A nanobody against a cupin domain protein

The target sequence: MRKSQIDATEYEPFLEDGQQLGEVHWLRQSSGAEVVHLAGVWRISPEEAPESFEYPFETEETIHVLEGSVTIDVPGAEPLFLTEGDIASFTKGTVSTWTVQAPFRKFFVCS

The starting nanobody, a VHH of 112 residues: EVQLVESGGGLVQAGGSLRLSCVASGITVEDDYLAWYRQPPGNERDWVATIGGDSTYYADSVKGRFTVSRDNAKNTLYLQMNSLEPEDTATYYCWDRNRIIWGQGTLVTVSS

Modelled complex:
Amino acid sequence: MRKSQIDATEYEPFLEDGQQLGEVHWLRQSSGAEVVHLAGVWRISPEEAPESFEYPFETEETIHVLEGSVTIDVPGAEPLFLTEGDIASFTKGTVSTWTVQAPFRKFFVCS
Amino acid sequence: EVQLVESGGGLVQAGGSLRLSCVASGITVEDDYLAWYRQPPGNERDWVATIGGDSTYYADSVKGRFTVSRDNAKNTLYLQMNSLEPEDTATYYCWDRNRIIWGQGTLVTVSS
């Protein structure tokens, strides 16, 4: 059993393409080849955010936007705009492009 | 079978040094994001250090004392721990983010 808060201050770097892309506060990092369960808060500052970035969903992922906004483009679909309070869920194998309006924070669960 | 196995833990006096190893088998971790975490007795698992590509990152509590590295020829991640303090006492785990697998842990006890 793990407890944390959405305003937690302890973060570690989140790496993508050999570079830091924001920071993560983990709630869960469970193991097992048959079971994936990751959960936490991801954040990115205006100083760190690129204009856009590619985000391949390598797991099922559900998010709750806590701060800021994002436009998520998936080939073959209308762009999805999410802002504070919105929730969304994405299927493993979806390839997306994210354009964040930082500062941005999301709570996420991957499985 | 895919697994990560830590070794090198033990009892050491404060001010001493230890080098931990994490050997991967059944997978090649050369291009993976690898990390060390530690779990102090009765506490939650805390992040210690991460290595990805040529970059290394450290928790504030270990900066300047700990060094993470890897040897791709041996498929092994290392943690060099210097100037050990009693608060460094913990079970140390390696984690592969890309594969989402943990090692079994190695216990480090630092006595005063």

The target was an (S)-ureidoglycine aminohydrolase cupin domain-containing protein from Actinomycetes. Residues are numbered sequentially along each chain, without an antibody numbering scheme. Every structure and binding outcome here came from computation, not measurement.

The site had two parts. On one side, the target's E12 to E16 formed a strand leading into a loop at D17 and G18, and the binder met this stretch with Y33, Y37, W47, Y57 and R97. On the other, the target's W26, Q29, S31, V36 and L38 faced the binder's W95, I100 and W102, with Y37 also reaching Q29. Each step mutated the baseline, meaning the best design so far.

Step 1. Predicted affinity for the G52→P variant, in CDR2, went down sharply. The glycine had only grazed the target's L15, and with proline no reliable complex emerged. Proline restricts the backbone, so it may have ruled out a shape this loop needed.

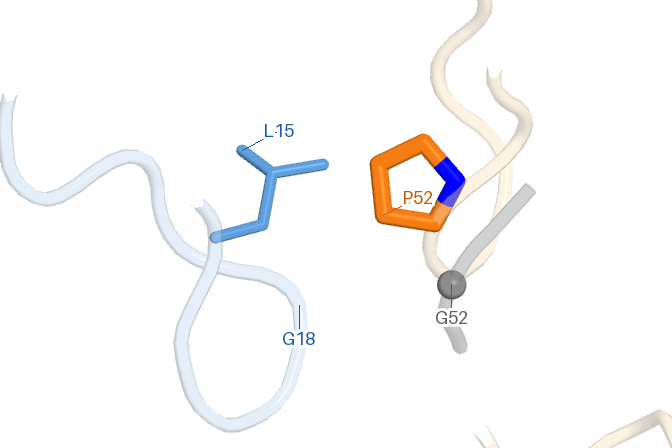
G52→P near the target's L15 and G18, with the old side chain in gray, the new one in orange and target residues in blue. The close-ups each come from a single predicted structure, whose polar contacts are dashed; the discussion ignores those that don't recur across predictions.

Step 2. Y33→D in CDR1 with Y57→R in CDR2 was worth a look, because it improved predicted binding. Y33 had packed on the target's L15 and E16 and hydrogen-bonded to the backbone of D17 and G18. Aspartate kept only the L15 packing and sat close to the like charge of E16. At 57, arginine kept the target's P13, gave up L15 and hydrogen-bonded to Q20. The binder's S55 and I100 also gained hydrogen bonds, to the target's G18 and S31 respectively, which may have offset the losses. Neither mutation could take the credit alone, and both entered the baseline.

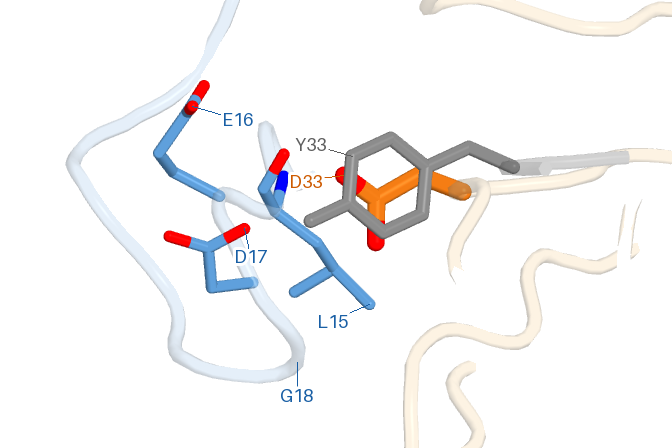
Y33→D beside the target's L15, E16, D17 and G18.

Step 3. Next came G52→N, S55→L and R57→L, all in CDR2, and the predicted call was greatly reduced binding. N52 packed on the target's L15 and G18 and bonded to the G18 backbone. The two leucines added packing on L15, but lost the hydrogen bonds from S55 to the target's G18 and from R57 to its Q20. Those losses, or crowding at 52, may have outweighed the extra contact.

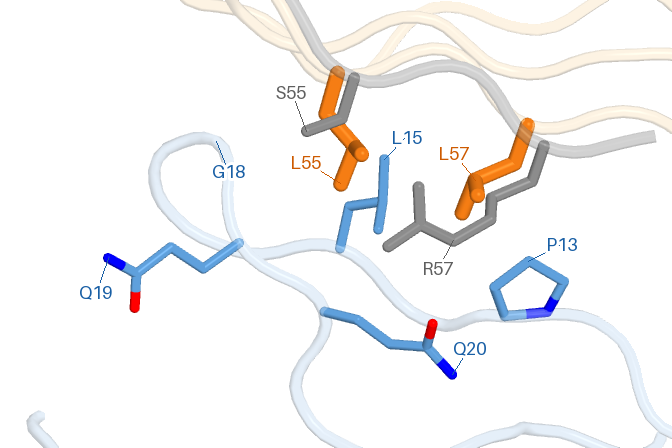
S55→L and R57→L with the target's P13, L15, G18, Q19 and Q20.

Step 4. Bearing the R97→K substitution in CDR3, the binder was predicted to bind more strongly. Like arginine, lysine packed on the target's F14, hydrogen-bonded to the L15 backbone and formed a salt bridge with E16. The difference lay nearby, where the binder's D33 no longer sat against the charge of E16. The smaller charged group perhaps let these residues settle more comfortably. K97 joined the baseline.

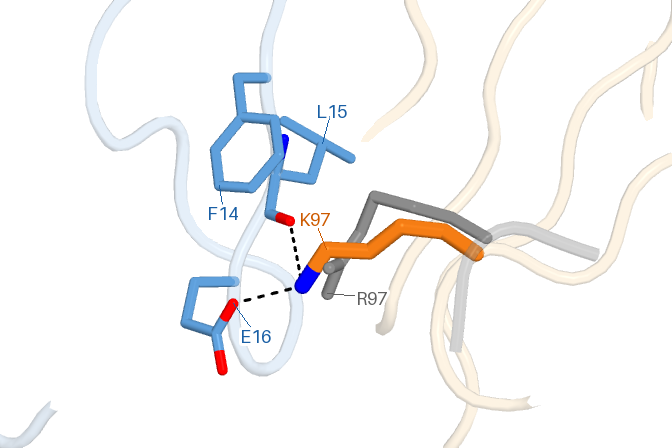
R97→K facing the target's F14, L15 and E16.

Step 5. Our model suggested that D33→S with S55→D severely hindered recognition of the target. In the baseline, D33 now hydrogen-bonded to the backbone of the target's D17 and G18, and S55 to that of G18. The variant found no dependable binding position. Serine may have been too short at 33, or aspartate unwelcome near an acidic loop.

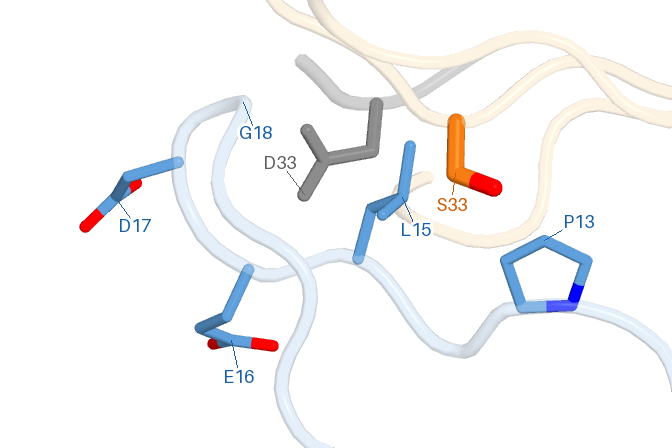
D33→S near the target's L15, E16, D17 and G18.

Step 6. The status of T50→Q, in CDR2, was diminished predicted affinity versus the baseline. Glutamine kept threonine's packing on the target's L15 and added a hydrogen bond to the P13 backbone, but the binder's S55 lost its bond to G18. The longer side chain may have nudged CDR2 out of place.

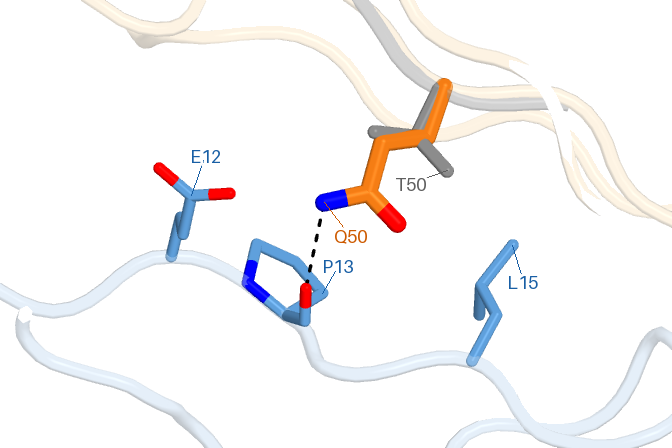
T50→Q alongside the target's E12, P13 and L15.

Step 7. Predicted affinity for the D33→Y variant fell steeply. Aspartate had packed on the target's L15 and bonded to the D17 and G18 backbone, whereas restoring the original tyrosine left the placement of the binder uncertain. This single mutation showed that aspartate was favored over tyrosine in this baseline, perhaps because it fitted more compactly against the loop.

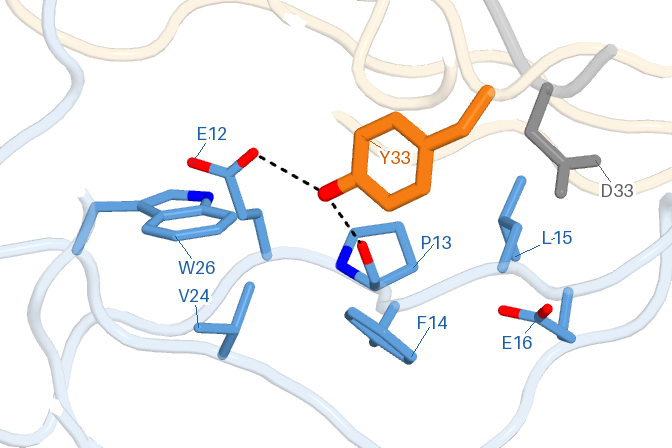
D33→Y with the target's E12 to E16, V24 and W26.

Step 8. I100→S, in CDR3, was worth a look, because it impaired predicted binding. Isoleucine had packed on the target's V36 and L38 while its backbone bonded to S31. Serine retained only the V36 contact. A small polar side chain probably covered too little of this hydrophobic patch.

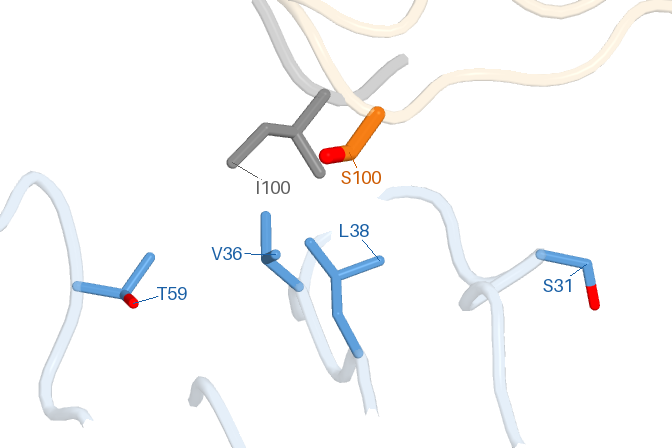
I100→S opposite the target's S31, V36, L38 and T59.

Step 9. Then came S55→Q in CDR2 with N98→T and I100→Y in CDR3, and the predicted call was little change in binding. Q55 lost serine's bond to the target's G18, and position 98 made no lasting contact either way. Y100 preserved the contacts with the target's S31, V36 and L38 and also reached T59. The patch seemed to accept a ring, though gains and losses may have cancelled. The baseline stayed as it was.

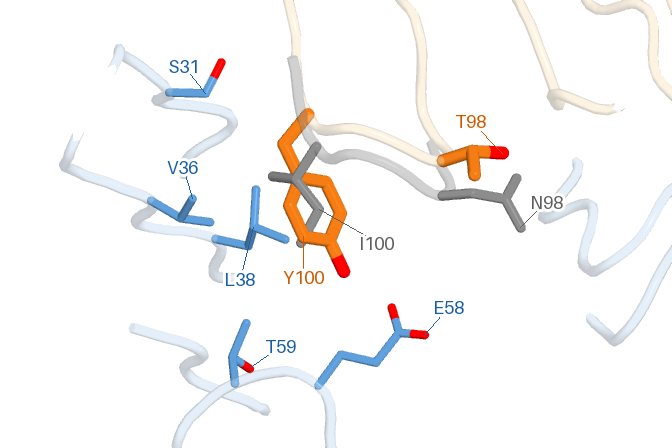
I100→Y and N98→T with the target's S31, V36, L38, E58 and T59.

Step 10. Bearing the W95→S substitution in CDR3, the binder was expected to bind far less strongly. Tryptophan had lain against the target's Q29 and L38, and without it the model could not settle on a complex. Removing so large a ring likely left a hollow in the interface, and may also have unsettled the loop.

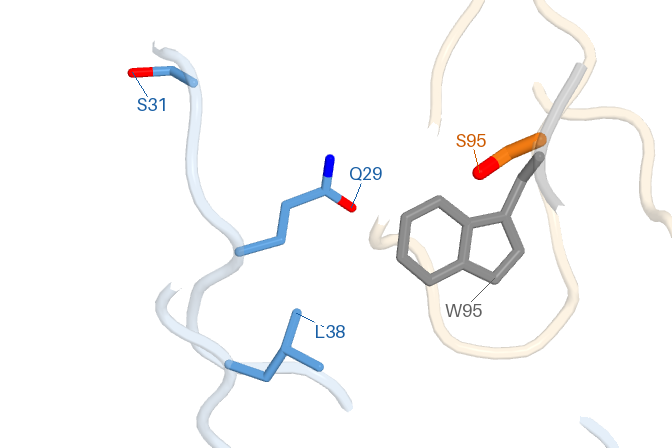
W95→S near the target's Q29, S31 and L38.

Step 11. Our model suggested that I51→V, R57→Y and I100→L together enhanced recognition of the target. In CDR2, V51 only brushed the target's L15, as isoleucine had. Y57 exchanged arginine's hydrogen bond for packing across the target's P13, L15 and Q20, while L100 kept isoleucine's contacts. The binder's W95 traded L38 for W26 and gained a hydrogen bond to the target's S31. Better packing plausibly outweighed two lost bonds, from D33 to the target's D17 and from S55 to its G18, but no single mutation could be credited. All three were carried forward.

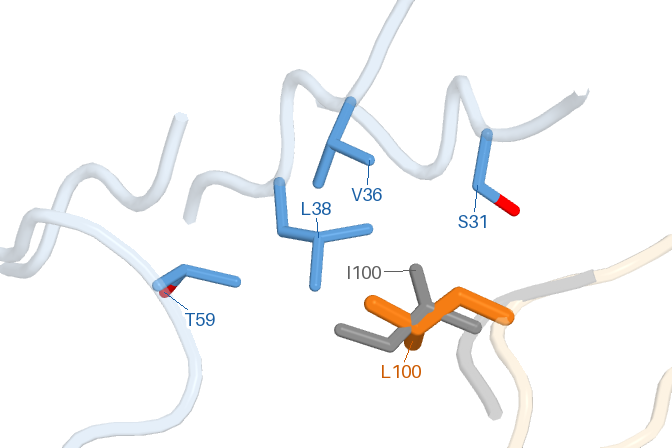
I100→L against the target's S31, V36, L38 and T59.

Step 12. The status of K97→G was lower predicted affinity than the baseline. Glycine gave up the packing on the target's F14, the bond to the L15 backbone and the salt bridge with E16. The binder's W95 also lost its contacts with W26 and S31, suggesting that lysine helped position CDR3 besides supplying a charge.

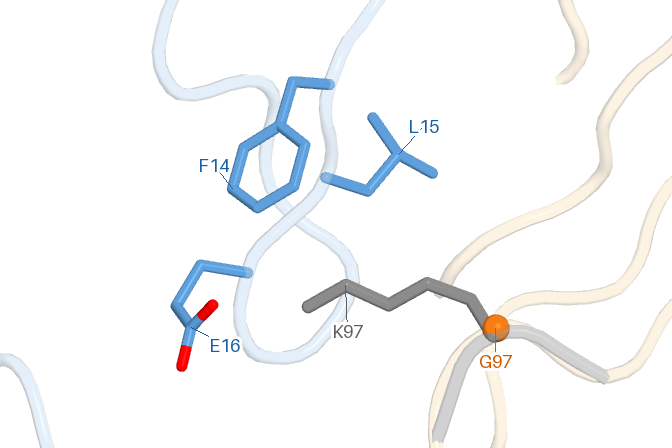
K97→G beside the target's F14, L15 and E16.

Step 13. Predicted affinity for the variant with V51→I and N98→D stayed about the same. Either residue at 51 just skimmed the target's L15, and D98 lost only a faint contact with the target's E58. Both positions appeared peripheral, which hinted that valine had contributed little in step 11. Neither mutation was kept.

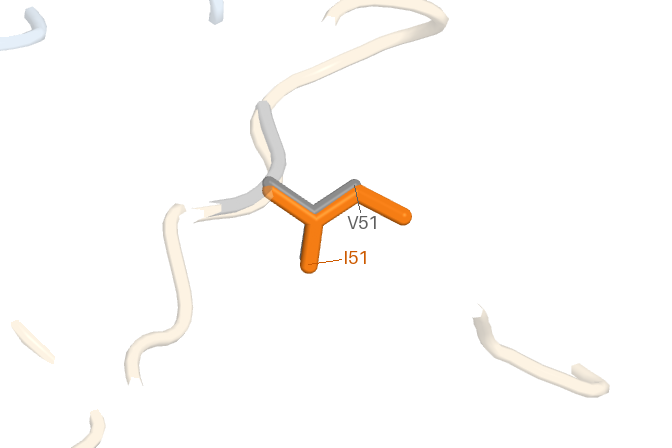
V51→I, with no target residue close enough to be drawn.

Step 14. The combination of D33→Y, K97→Q and L100→I was worth a look, because it badly impaired predicted binding. Y33 touched more of the target's E16 to G18 stretch than aspartate had, and I100 matched leucine's contacts. Q97 still met the target's F14 and L15 but could not form the E16 salt bridge, and the binder's W95 lost its bond to S31. The missing charge was a plausible cause, as was tyrosine at 33, given step 7.

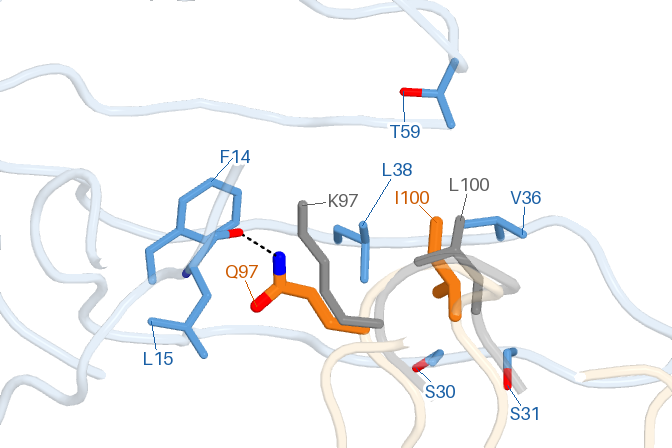
L100→I and K97→Q with the target's F14, L15, S31, V36 and L38.

Step 15. Next came D33→F, V51→G and Y57→N, and the predicted call was much weaker binding. No trustworthy complex formed, so new contacts could not be read. Phenylalanine's side chain could not replace aspartate's hydrogen bond to the target's G18, asparagine offered less surface for P13 and L15, and glycine may have loosened CDR2.

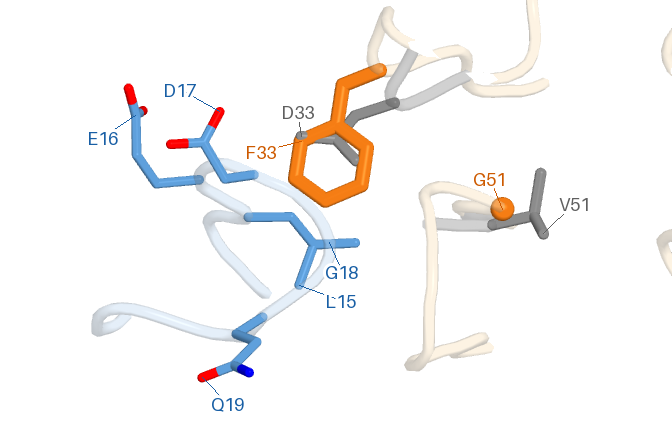
D33→F and V51→G near the target's L15 to Q19.

Step 16. Bearing D33→R and G52→A, the binder was predicted to bind far more weakly. Both original residues had lain by the target's L15 and G18, and the variant had no well-defined docking position. Arginine might seem a natural partner for the target's acidic E16 and D17, but its length, or the added methyl at 52, may have been too much for the space.

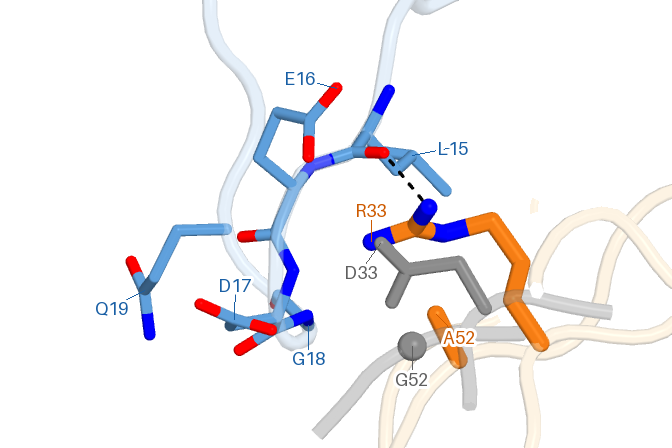
D33→R and G52→A near the target's L15 to Q19.

Step 17. Our model suggested that V51→Q with Y57→S hindered recognition of the target. Position 51 remained at the fringe of the target's L15, while S57 held P13 but lost L15 and Q20. The binder's I101 picked up packing on the target's G32, apparently too little to make up for the missing ring.

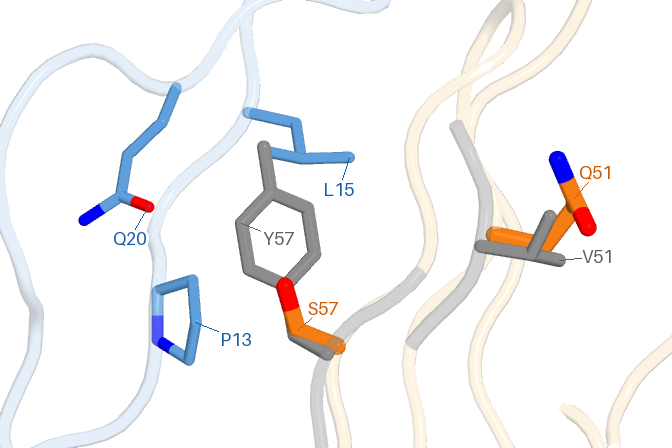
Y57→S and V51→Q with the target's P13, L15 and Q20.

Step 18. The status of Y57→D with L100→I was greatly diminished predicted affinity. D57 kept only the target's P13, giving up L15 and Q20 and bringing a negative charge toward an acidic surface. I100 retained leucine's contacts, but the binder's W95 lost its bond to the target's S31, as in step 14. Either mutation could have contributed.

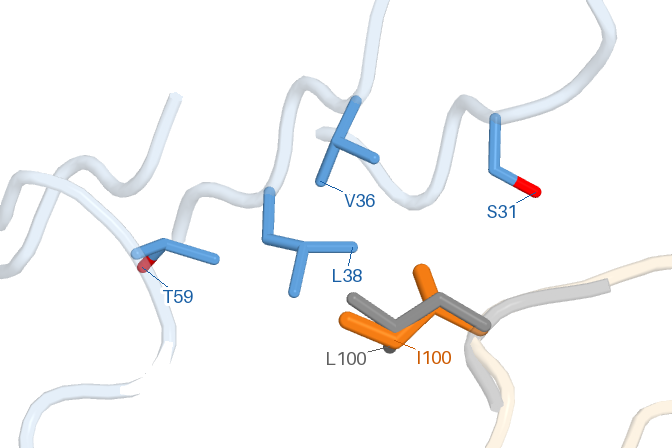
L100→I against the target's S31, V36, L38 and T59.

Step 19. Predicted affinity for the variant with G52→D, G53→Y and Y57→I, all in CDR2, dropped sharply. D52 pressed on the target's L15 and G18, which glycine had only grazed, and Y53 scarcely reached G18. I57 kept the target's P13 but lost L15 and Q20. Crowding in the loop and reduced packing at 57 were both possible causes.

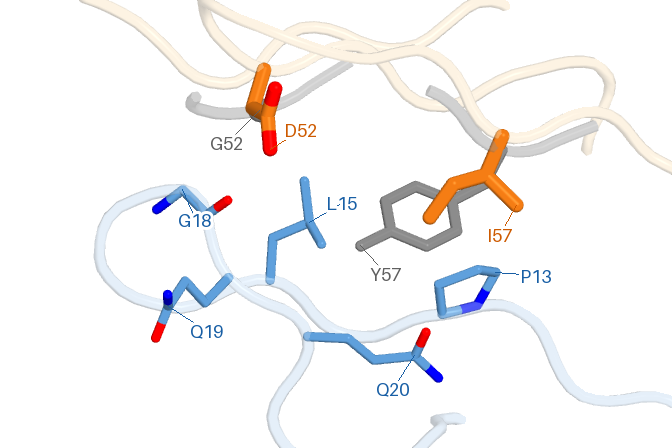
Y57→I and G52→D with the target's P13, L15, G18, Q19 and Q20.

The best design overall was the one from step 11. It differed from the start by Y33→D, I51→V, R97→K and I100→L, position 57 having returned to tyrosine. Its interface was confidently modelled, and its predicted binding was far better than that of the starting nanobody.

The final sequence: EVQLVESGGGLVQAGGSLRLSCVASGITVEDDDLAWYRQPPGNERDWVATVGGDSTYYADSVKGRFTVSRDNAKNTLYLQMNSLEPEDTATYYCWDKNRLIWGQGTLVTVSS

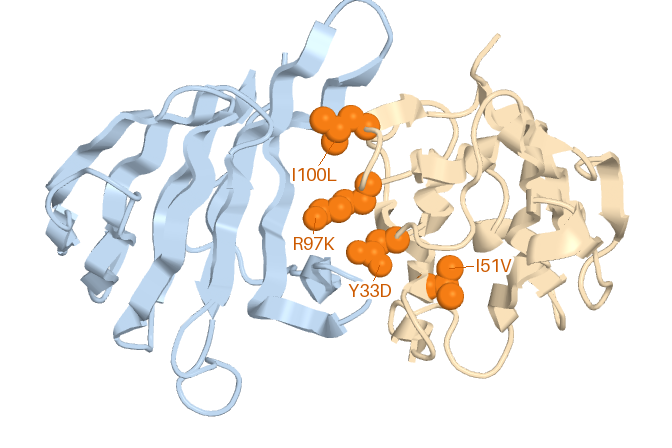
The whole final complex, with the target in pale blue, the binder in pale orange and the side chains that differ from the start as orange spheres.

So what did this target want from a binder? Along its P13 to Q20 stretch, the predictions favored a compact aspartate at binder position 33, bonding to the G18 backbone, and lysine at 97, pairing with E16. They favored threonine over glutamine at 50, and the best design had a tyrosine at 57 spanning the target's P13, L15 and Q20, although 57 was never changed alone.

On the other side, they favored tryptophan at 95, against the target's W26, Q29 and S31, and a sizeable hydrophobic residue such as leucine at 100, over V36 and L38. The binder's framework residues Y37, E44, W47 and W102 completed the interface, with E44 forming a salt bridge to the target's R2, but none was tested. Positions 51 and 98 appeared to tolerate conservative changes.

The predictions argued against bulky residues at 33, losing the charge at 97, and small side chains at 57, 95 or 100. Every variant that replaced G52 fared much worse, though only proline was tried alone. Extra contacts did not by themselves mean stronger predicted binding, especially when they came at the cost of existing ones.